The site considered here, on the bacterial ATP-dependent DNA helicase RecQ, asks an antibody to handle two kinds of chemistry at once. A short loop and the start of the next helix expose alanine, valine, proline and tyrosine, a largely nonpolar patch, while arginines and glutamates lie close by. A binder has to cover the patch without stranding those charges away from water or a partner.

The target sequence is: MYSRLRERRRELAEQEAVPVYAVCTNEQLAEMAKRRVSTPGGLQEIEGFGEAKAAKYAAGLLEVLGASGASNEAGG

The starting antibody Fv is: VH: QVQLQQWGAGLLKPSETLSLTCGVYGESISSSSWSWVRQPPGKRLEWIGEINSNRDTYYHPSLKSRVTISLDMSKNQFSLNLTSVTAADTAVYFCARARLRRGISNAPWGQGTLVTVSS VL: DIQMTQSPSFVSASVGDRVTITCRASQGVDKYLAWYQQKPGKAPKLVIYAASKLQSGVPSRFSGSGSGTEFTLTISSLQPEDFATYYCQHSYETVSFGQGTKLEIK

In silico complex, binder last:
């Protein structure tokens, strides 16, 4: 989980043309994995990960977080 | 061609606030990110932080409680404030243009300012 | 925090020699690595960015390679102006520098 999130963070940073640490910190990533966050609202409960970051990055992060727990929800 | 020149007081007493300014010539400060890096005498370079054109700031965790980096768009300048200095803050301080090209790299750099914190 | 360790700390070499400097990261930094040259009393000068890309205006005798945790800077034929201290720098989660490698004339 955590190493897949580190790679997704890197991908998101490159897409947005920002440094990796502009997406989120290692502590924030670890907390997302530990809590098994599944919603954009759940991401915003993480200290320092607010609404602006969620608007940009939640979909990409949740794709990885959801894949570890619910990989067969592809349906359209 | 972009050039950076920096200025500010070079001699401080403990507990004072370090304040340095970097002027940017040949480019608008809104077109890049800008960083501060310091080098204690005889030691390695230490990143302090950077500011982007949206005024988002990123600071080294060991300094973030004492550091502020700011832009002044009207003067085409950016600045460093470091509060509560001690002898450990004695270093040559450099400003630099930061560019994101698969990671952050700094070019060009200002000329450097020696800041000494007396005992 | 990601630690950057350079080796060797010191190189004594002659003009015309091939010199290789290594930088190791304690965690993977992908290609988010730069190399700098610094002469006494001067600001650092960017040599390599993105692990292997040559900065504009830097001679082609400089090259960089690596990804992840191990990186090298190579000078294929040392010139008098290349005697300096060289630093690697990652920018993966913060920005931090190696301790430097001092390259001196033999």
């Amino acid at each position: 989980m955590y190493s897949r999130l580190r790679e997704r963070r890197r991908e998101l940073a490159e897409q947005e043309a920002v440094p990796v640490y502009a997406v989120c910190t290692n502590e924030q990533l670890a907390e997302m994995a530990k809590r098994r966050v599944s919603t954009p609202g759940g991401l915003q409960e993480i200290e320092g990960f607010g609404e602006a970051k969620a608007a940009k990055y939640a979909a990409g992060l949740l794709e990885v977080l959801g894949a570890s727990g619910a990989s067969n929800e592809a349906g359209g | 061609q972009v050039q950076l020149q920096q200025w500010g007081a070079g001699l401080l007493k403990p507990s004072e606030t370090l304040s340095l300014t970097c002027g940017v010539y040949g480019e608008s400060i809104s077109s890049s990110s800008w960083s501060w890096v310091r080098q204690p005498p005889g030691k390695r370079l230490e990143w302090i932080g950077e500011i982007n054109s949206n005024r988002d700031t990123y600071y080294h965790p060991s300094l973030k409680s004492r550091v502020t980096i700011s832009l002044d768009m009207s003067k085409n300048q950016f600045s460093l404030n470091l509060t509560s200095v001690t002898a450990a803050d004695t270093a040559v301080y450099f400003c630099a243009r930061a560019r994101l090209r698969r990671g952050i790299s700094n070019a060009p750099w200002g000329q450097g300012t020696l800041v000494t914190v007396s005992s | 925090d990601i630690q950057m360790t350079q080796s060797p700390s010191f190189v004594s070499a002659s003009v015309g020699d091939r010199v290789t400097i290594t930088c190791r990261a304690s965690q993977g930094v992908d290609k988010y690595l730069a190399w700098y040259q610094q002469k006494p009393g001067k600001a650092p000068k960017l040599v390599i960015y993105a692990a292997s890309k040559l900065q504009s205006g830097v001679p082609s005798r400089f090259s960089g390679s690596g990804s992840g945790t191990e990186f090298t800077l190579t000078i294929s034929s040392l010139q008098p102006e290349d005697f300096a201290t060289y630093y690697c720098q990652h920018s993966y989660e913060t920005v931090s520098f190696g301790q430097g490698t001092k390259l001196e004339i033999k």

Binder residues are marked HC for the heavy chain or LC for the light chain, and unmarked residues belong to the target. Numbering runs sequentially along each chain and follows no antibody scheme. All structures and effects come from computation, and none has been measured by experiment. Each variant is built on the template, meaning the best design so far, and is compared with it.

In the starting model, HC Trp47, HC Glu50, HC Tyr58 and LC Val95 surround the target's Tyr21, with HC Glu50 supplying a hydrogen bond. CDR-H3 lies against the loop from Ala17 to Pro19, and the light chain reaches Arg6, Arg10, Glu14, Val20 and Asn26.

## Variant 1: LC Thr94Ile

If the binder takes on LC Thr94Ile, its predicted engagement with the target is impaired. The threonine, in CDR-L3, only grazes Tyr21, and with isoleucine the complex cannot be modelled reliably. So light a contact does not explain the loss, though the added bulk or missing hydroxyl may disturb the loop.

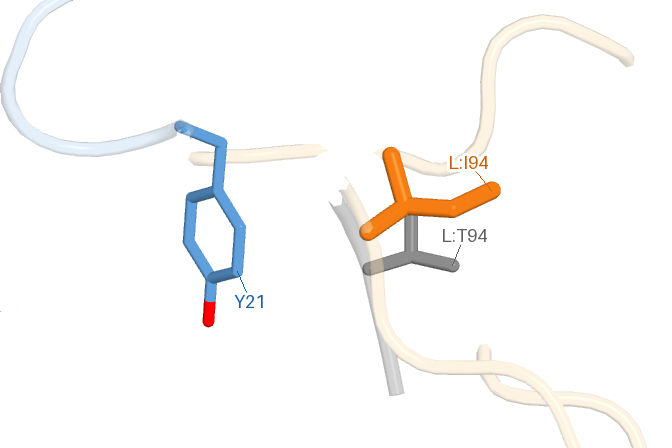
LC Thr94Ile beside Tyr21, with the old side chain in gray, the new one in orange and the target residue in blue. The close-ups each come from a single predicted structure, whose polar contacts are dashed; the discussion ignores those that don't recur across predictions.

## Variant 2: LC Val95Gly

Engineered into the template, LC Val95Gly is predicted to loosen binding. This CDR-L3 valine forms part of the wall around Tyr21, and the glycine variant finds no dependable placement. Removing the side chain probably opens that wall and makes the loop more flexible.

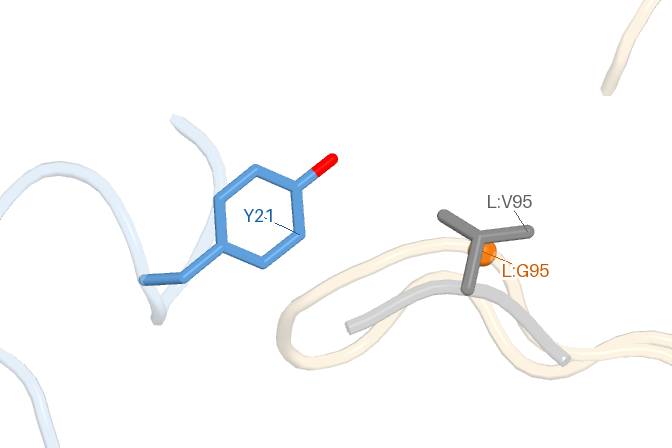
LC Val95Gly near Tyr21, with the variant laid onto the template's pose.

## Variant 3: HC Leu100Tyr

With HC Leu100Tyr, the computed interaction is essentially undisturbed. Both side chains rest against Ala17, Val18 and Pro19 from CDR-H3, and elsewhere LC Gln27 gains a hydrogen bond to Arg6. The ring seems to offer this nonpolar loop much the same cover as leucine does. With no clear gain, the template keeps leucine.

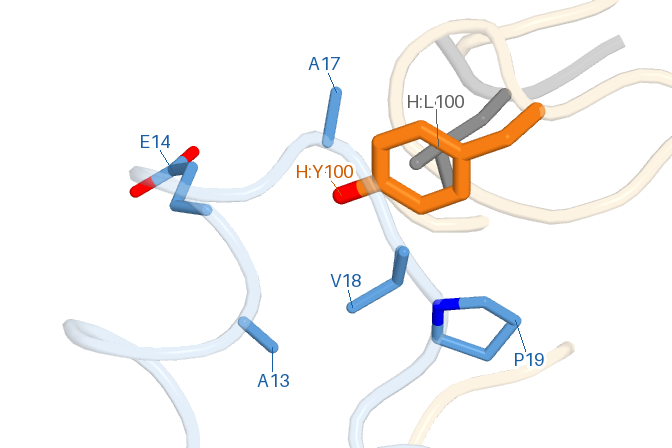
HC Leu100Tyr with Ala13, Glu14, Ala17, Val18 and Pro19.

## Variant 4: LC Tyr92Ser

Here the binder carries LC Tyr92Ser, and it underperforms the template in predicted binding. The CDR-L3 tyrosine lies against Arg6 and Val20, whereas serine yields no trustworthy model. Serine retains a hydroxyl but lacks the ring, which suggests that the broad aromatic surface is what matters.

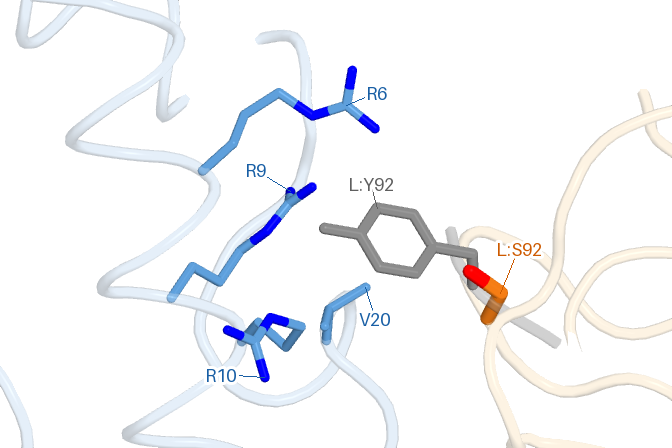
LC Tyr92Ser with Arg6, Arg9, Arg10 and Val20.

## Variant 5: HC Tyr58Trp, HC Arg102Asn and LC Tyr92Arg

If the binder takes on HC Tyr58Trp, HC Arg102Asn and LC Tyr92Arg, its engagement is expected to suffer. In the template, HC Tyr58 covers Tyr21 and Ala22, HC Arg102 forms a salt bridge with Glu14 while sitting near Arg10, and LC Tyr92 meets Arg6 and Val20. The new contacts cannot be assigned with confidence. An arginine at LC 92 could be repelled by the target's arginines, but no single mutation can be blamed.

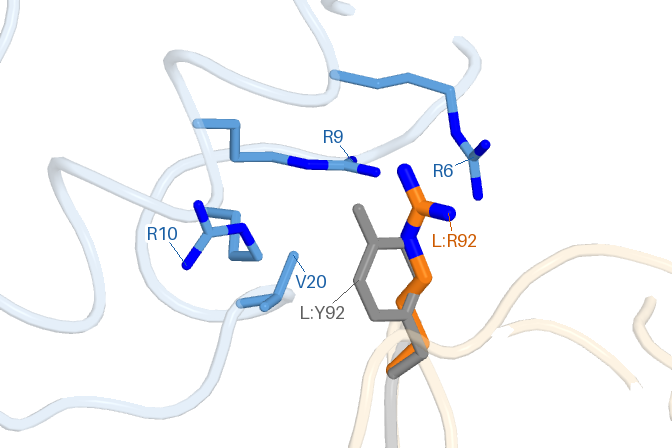
LC Tyr92Arg near Arg6, Arg9, Arg10 and Val20, with the variant laid onto the template's pose.

## Variant 6: HC Ile104Leu

Introduced into the template, HC Ile104Leu tightens predicted binding. Isoleucine at this CDR-H3 position presses on Pro19, while leucine only brushes Pro19 and Tyr21, so the local contacts do not explain the gain. Elsewhere, LC Tyr92 acquires a main-chain hydrogen bond with the backbone of Tyr21. Moving the side-chain branch away from the backbone may let the antibody settle differently. This variant becomes the template.

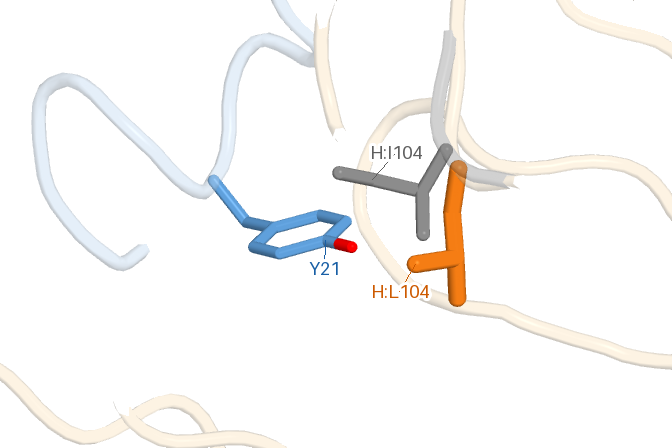
HC Ile104Leu near Tyr21, with the previous binder laid onto the new pose.

## Variant 7: LC Tyr32Arg

Due to LC Tyr32Arg, the modelled interaction is severely undermined. This CDR-L1 tyrosine contacts Arg10, Glu14 and Val20 in the starting design, but in the current template it covers Val18 and Pro19 and hydrogen-bonds to the Val18 backbone. Arginine leaves the binding geometry unresolved. A flexible, charged side chain is probably a poor substitute for a ring on this nonpolar surface.

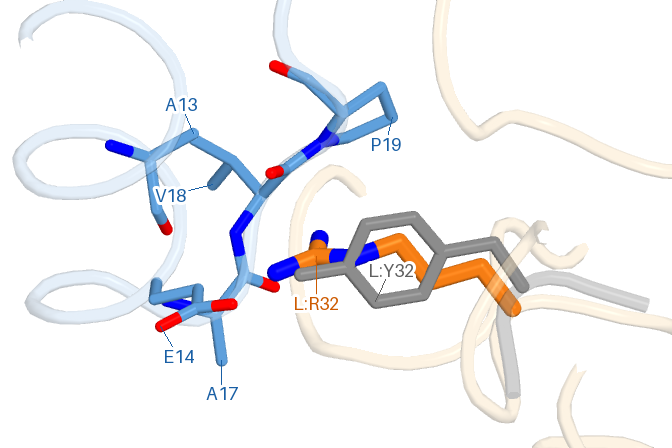
LC Tyr32Arg with Ala13, Glu14, Ala17, Val18 and Pro19, with the variant laid onto the template's pose.

## Variant 8: HC Arg102Tyr

Carrying HC Arg102Tyr, the binder is predicted to outperform the template. By this stage the CDR-H3 arginine no longer pairs with Glu14, and its contact is a backbone-to-backbone hydrogen bond with Ala17. Tyrosine preserves that bond and also packs against Ala17, apparently making better use of the side chain. The mutation is carried forward alongside HC Ile104Leu.

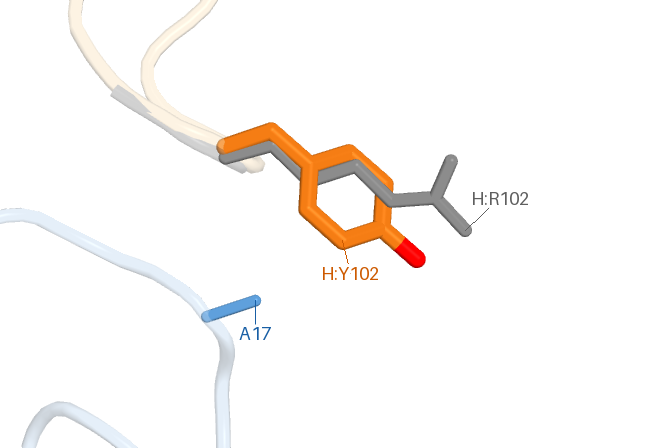
HC Arg102Tyr beside Ala17.

## Variant 9: HC Tyr58Asn

If the binder takes on HC Tyr58Asn, its computed engagement is greatly impaired. From CDR-H2, the tyrosine spans Tyr21, Ala22 and Lys53, and no convincing complex emerges with asparagine. The short, polar amide presumably cannot replace the ring's reach or packing surface.

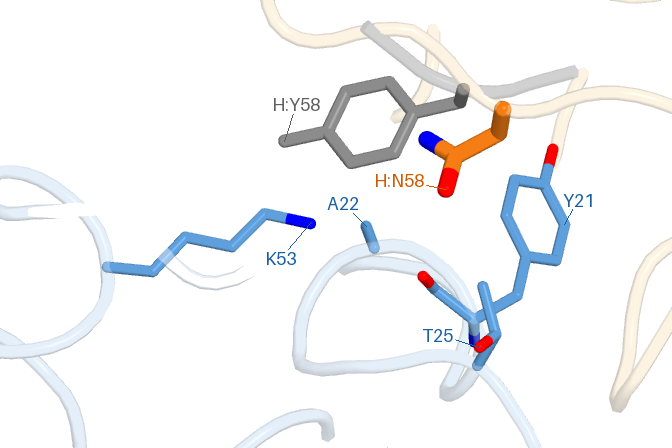
HC Tyr58Asn with Tyr21, Ala22, Thr25 and Lys53.

## Variant 10: HC Tyr58Phe, HC Arg101Lys and LC Tyr92Trp

Engineered in together, HC Tyr58Phe, HC Arg101Lys and LC Tyr92Trp tighten modelled binding. HC Phe58 holds Tyr21 and Ala22 but gives up Lys53. HC Lys101 settles against Ala17, where the arginine only skims Glu16, Ala17 and Val18. LC Trp92 retains the Val20 packing and the backbone hydrogen bonds with Val20 and Tyr21, and adds contact with Arg10. LC Asp30 also ceases to sit near the like charge of Glu14.

An indole is a good partner for an arginine side chain, but the credit cannot be divided among these mutations. All three enter the template.

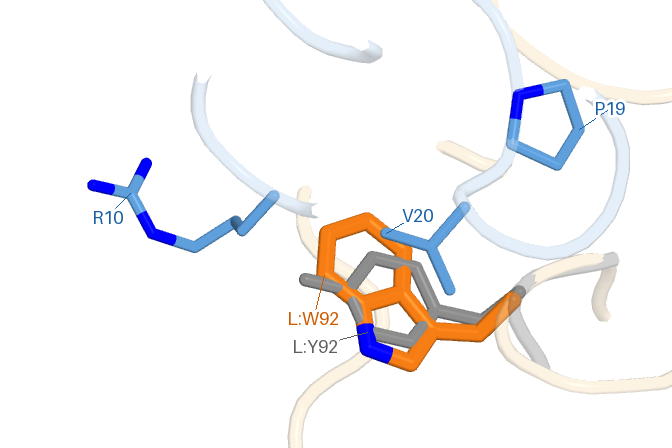
LC Tyr92Trp with Arg10, Pro19 and Val20.

## Variant 11: HC Phe58Pro, HC Gly103Asp and LC Trp92Met

Due to HC Phe58Pro, HC Gly103Asp and LC Trp92Met, the predicted interaction is sharply weakened. The variant removes the rings that cover Tyr21 and Ala22 on one side and Arg10 and Val20 on the other. It also puts a charge where glycine lightly touches Ala17 and Pro19. Any of these could be costly, and the model is too uncertain to show the new contacts.

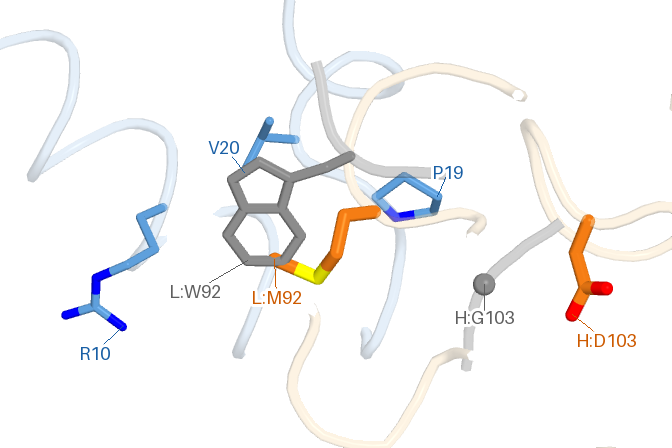
LC Trp92Met and HC Gly103Asp with Arg10, Pro19 and Val20, with the variant laid onto the template's pose.

## Variant 12: LC Glu93Ser

This binder carries LC Glu93Ser and falls far short of the template in predicted binding. The CDR-L3 glutamate forms salt bridges with Arg6 and Arg9, lies against Val20 and hydrogen-bonds to Asn26. Serine gives no reliable arrangement, probably because it has neither the charge to pair with the arginines nor the length to reach the same partners.

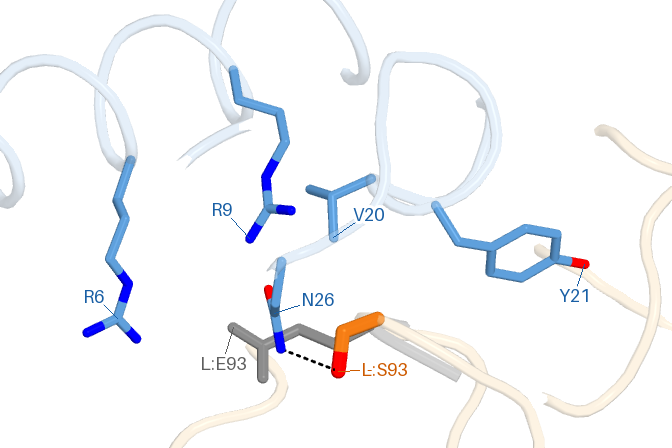
LC Glu93Ser with Arg6, Arg9, Val20, Tyr21 and Asn26.

## Variant 13: HC Phe58Gly

If the binder takes on HC Phe58Gly, its engagement is expected to be much poorer. Glycine removes the side chain that covers Tyr21 and Ala22, and the antibody can no longer be placed with confidence. Taken with the asparagine result, this points to the ring as the useful feature.

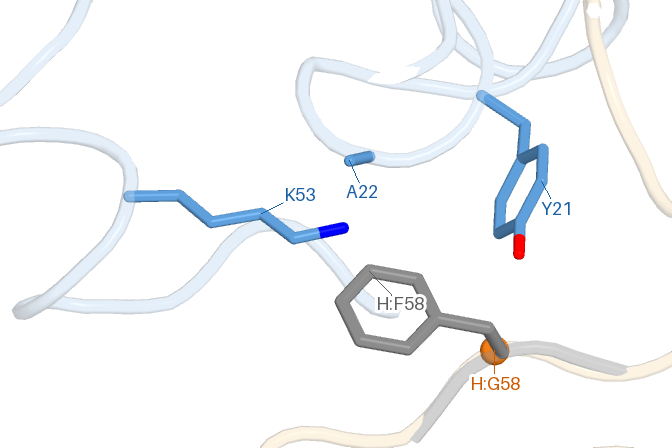
HC Phe58Gly near Tyr21, Ala22 and Lys53, with the variant laid onto the template's pose.

## Variant 14: LC Trp92Val

Built into the template, LC Trp92Val greatly loosens computed binding. Tryptophan contacts Arg10 and Val20 while its backbone bonds with Val20 and Tyr21, and the valine variant has no well-defined complex. Valine could in principle make the same backbone bonds, so the large ring may be what holds them in position. Hydrophobicity alone appears insufficient.

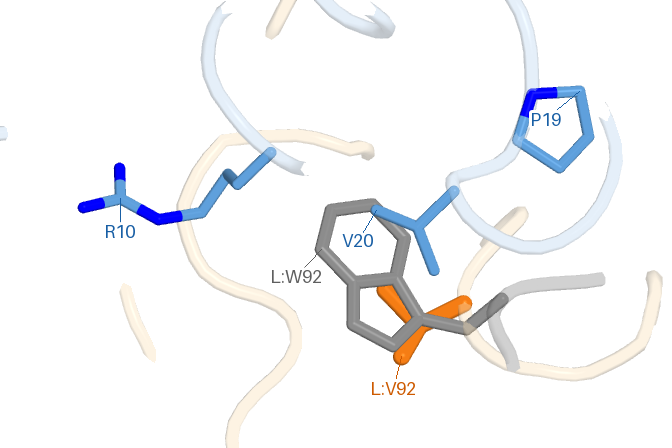
LC Trp92Val with Arg10, Pro19 and Val20.

## Variant 15: HC Asn54Ile, HC Phe58Leu and LC Thr94Ser

With HC Asn54Ile, HC Phe58Leu and LC Thr94Ser, the modelled interaction is heavily undermined. In CDR-H2, HC Ile54 reaches Ala52, where asparagine has no consistent contact, while HC Leu58 keeps Tyr21 but loses Ala22. LC Ser94 grazes Tyr21 just as threonine does. Losing the ring at HC 58 fits the other results there, although this variant does not isolate it.

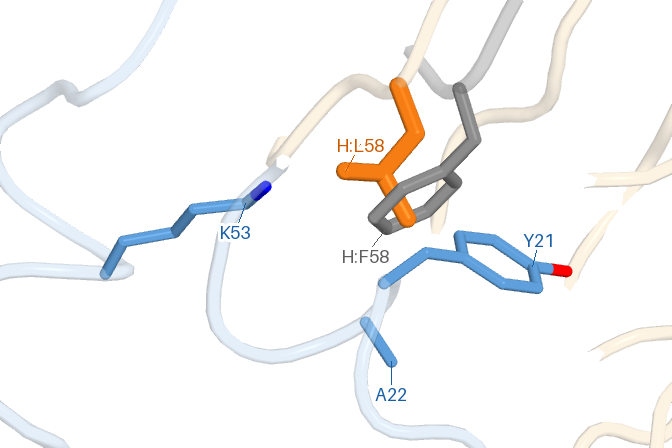
HC Phe58Leu with Tyr21, Ala22 and Lys53.

## Variant 16: LC Tyr32Ile

The binder carrying LC Tyr32Ile underperforms the template by a wide margin in predicted binding. Tyrosine covers Val18 and Pro19, but isoleucine makes no lasting contact. LC Ser91 also loses Pro19, LC Trp92 loses its backbone bond with Tyr21, and LC Asp30 again approaches Glu14. The ring therefore seems to help seat the neighboring light-chain residues as well.

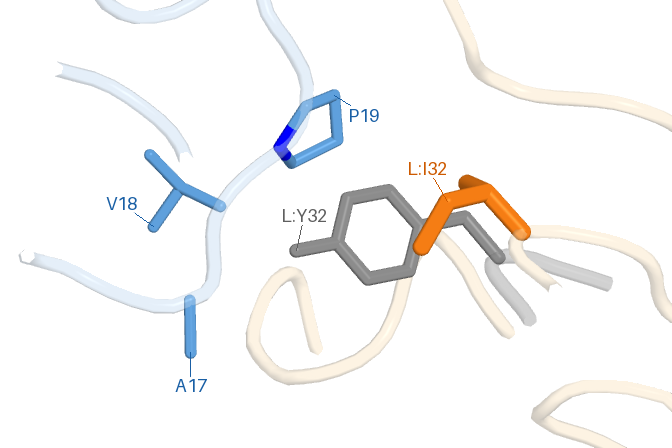
LC Tyr32Ile with Ala17, Val18 and Pro19.

## Variant 17: HC Leu100Lys

If the binder takes on HC Leu100Lys, its predicted engagement is strongly impaired. Leucine rests on Pro19, whereas lysine shifts to Val18 and brings its charge near the target's Lys56. LC Tyr32 gains packing with Ala17 and a hydrogen bond to the Val18 backbone, without rescuing the variant. Since uncharged tyrosine is tolerated at HC 100 in the starting design, repulsion and the lost Pro19 contact are plausible causes.

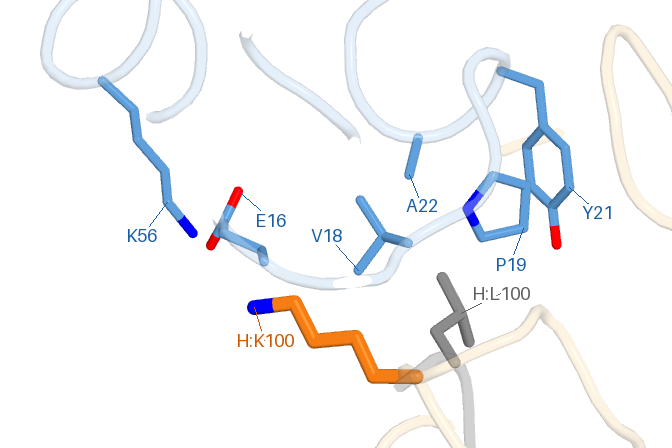
HC Leu100Lys with Glu16, Val18, Pro19, Tyr21, Ala22 and Lys56.

## The resulting design

The best design is variant 10, which carries HC Tyr58Phe, HC Arg101Lys, HC Arg102Tyr, HC Ile104Leu and LC Tyr92Trp. Its predicted binding is far better than that of the starting design, although the modelled interface is only moderately certain.

Its sequence is: VH: QVQLQQWGAGLLKPSETLSLTCGVYGESISSSSWSWVRQPPGKRLEWIGEINSNRDTFYHPSLKSRVTISLDMSKNQFSLNLTSVTAADTAVYFCARARLKYGLSNAPWGQGTLVTVSS VL: DIQMTQSPSFVSASVGDRVTITCRASQGVDKYLAWYQQKPGKAPKLVIYAASKLQSGVPSRFSGSGSGTEFTLTISSLQPEDFATYYCQHSWETVSFGQGTKLEIK

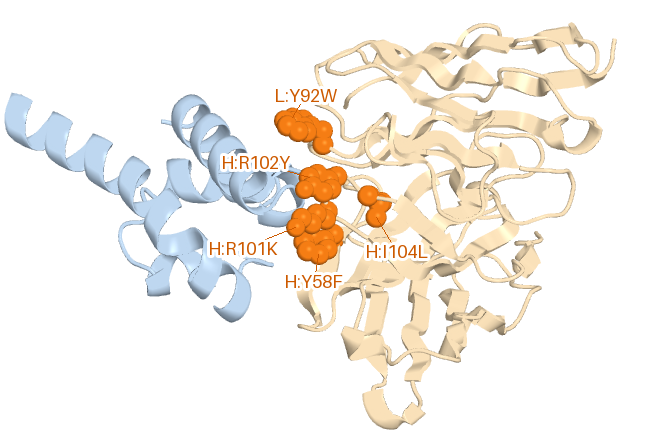
The whole final complex, with the target in pale blue, the binder in pale orange and the side chains that differ from the start as orange spheres.

## What this target wants

The predictions favor aromatic cover over the nonpolar stretch from Ala17 to Ala22. That means phenylalanine or tyrosine at HC 58 for Tyr21 and Ala22, tryptophan or tyrosine at LC 92 for Val20, tyrosine at LC 32 for Val18 and Pro19, and tyrosine at HC 102 for Ala17. They also favor valine at LC 95, a sizeable uncharged residue at HC 100, and leucine over isoleucine at HC 104.

At the charged edge, the models favor glutamate at LC 93, facing Arg6 and Arg9. HC Lys64 pairs with Glu27, and HC Trp47 and HC Glu50 help enclose Tyr21, but no variant tests these three positions.

The changes to avoid, on these predictions, are replacing the rings at HC 58, LC 32 or LC 92 with nonaromatic residues, placing positive charge at HC 100 or LC 32, trimming LC Glu93 or LC Val95, and putting isoleucine at LC 94. The one favorable variant that alters a ring position keeps the ring, so such conservative exchanges are the best supported way to refine those contacts.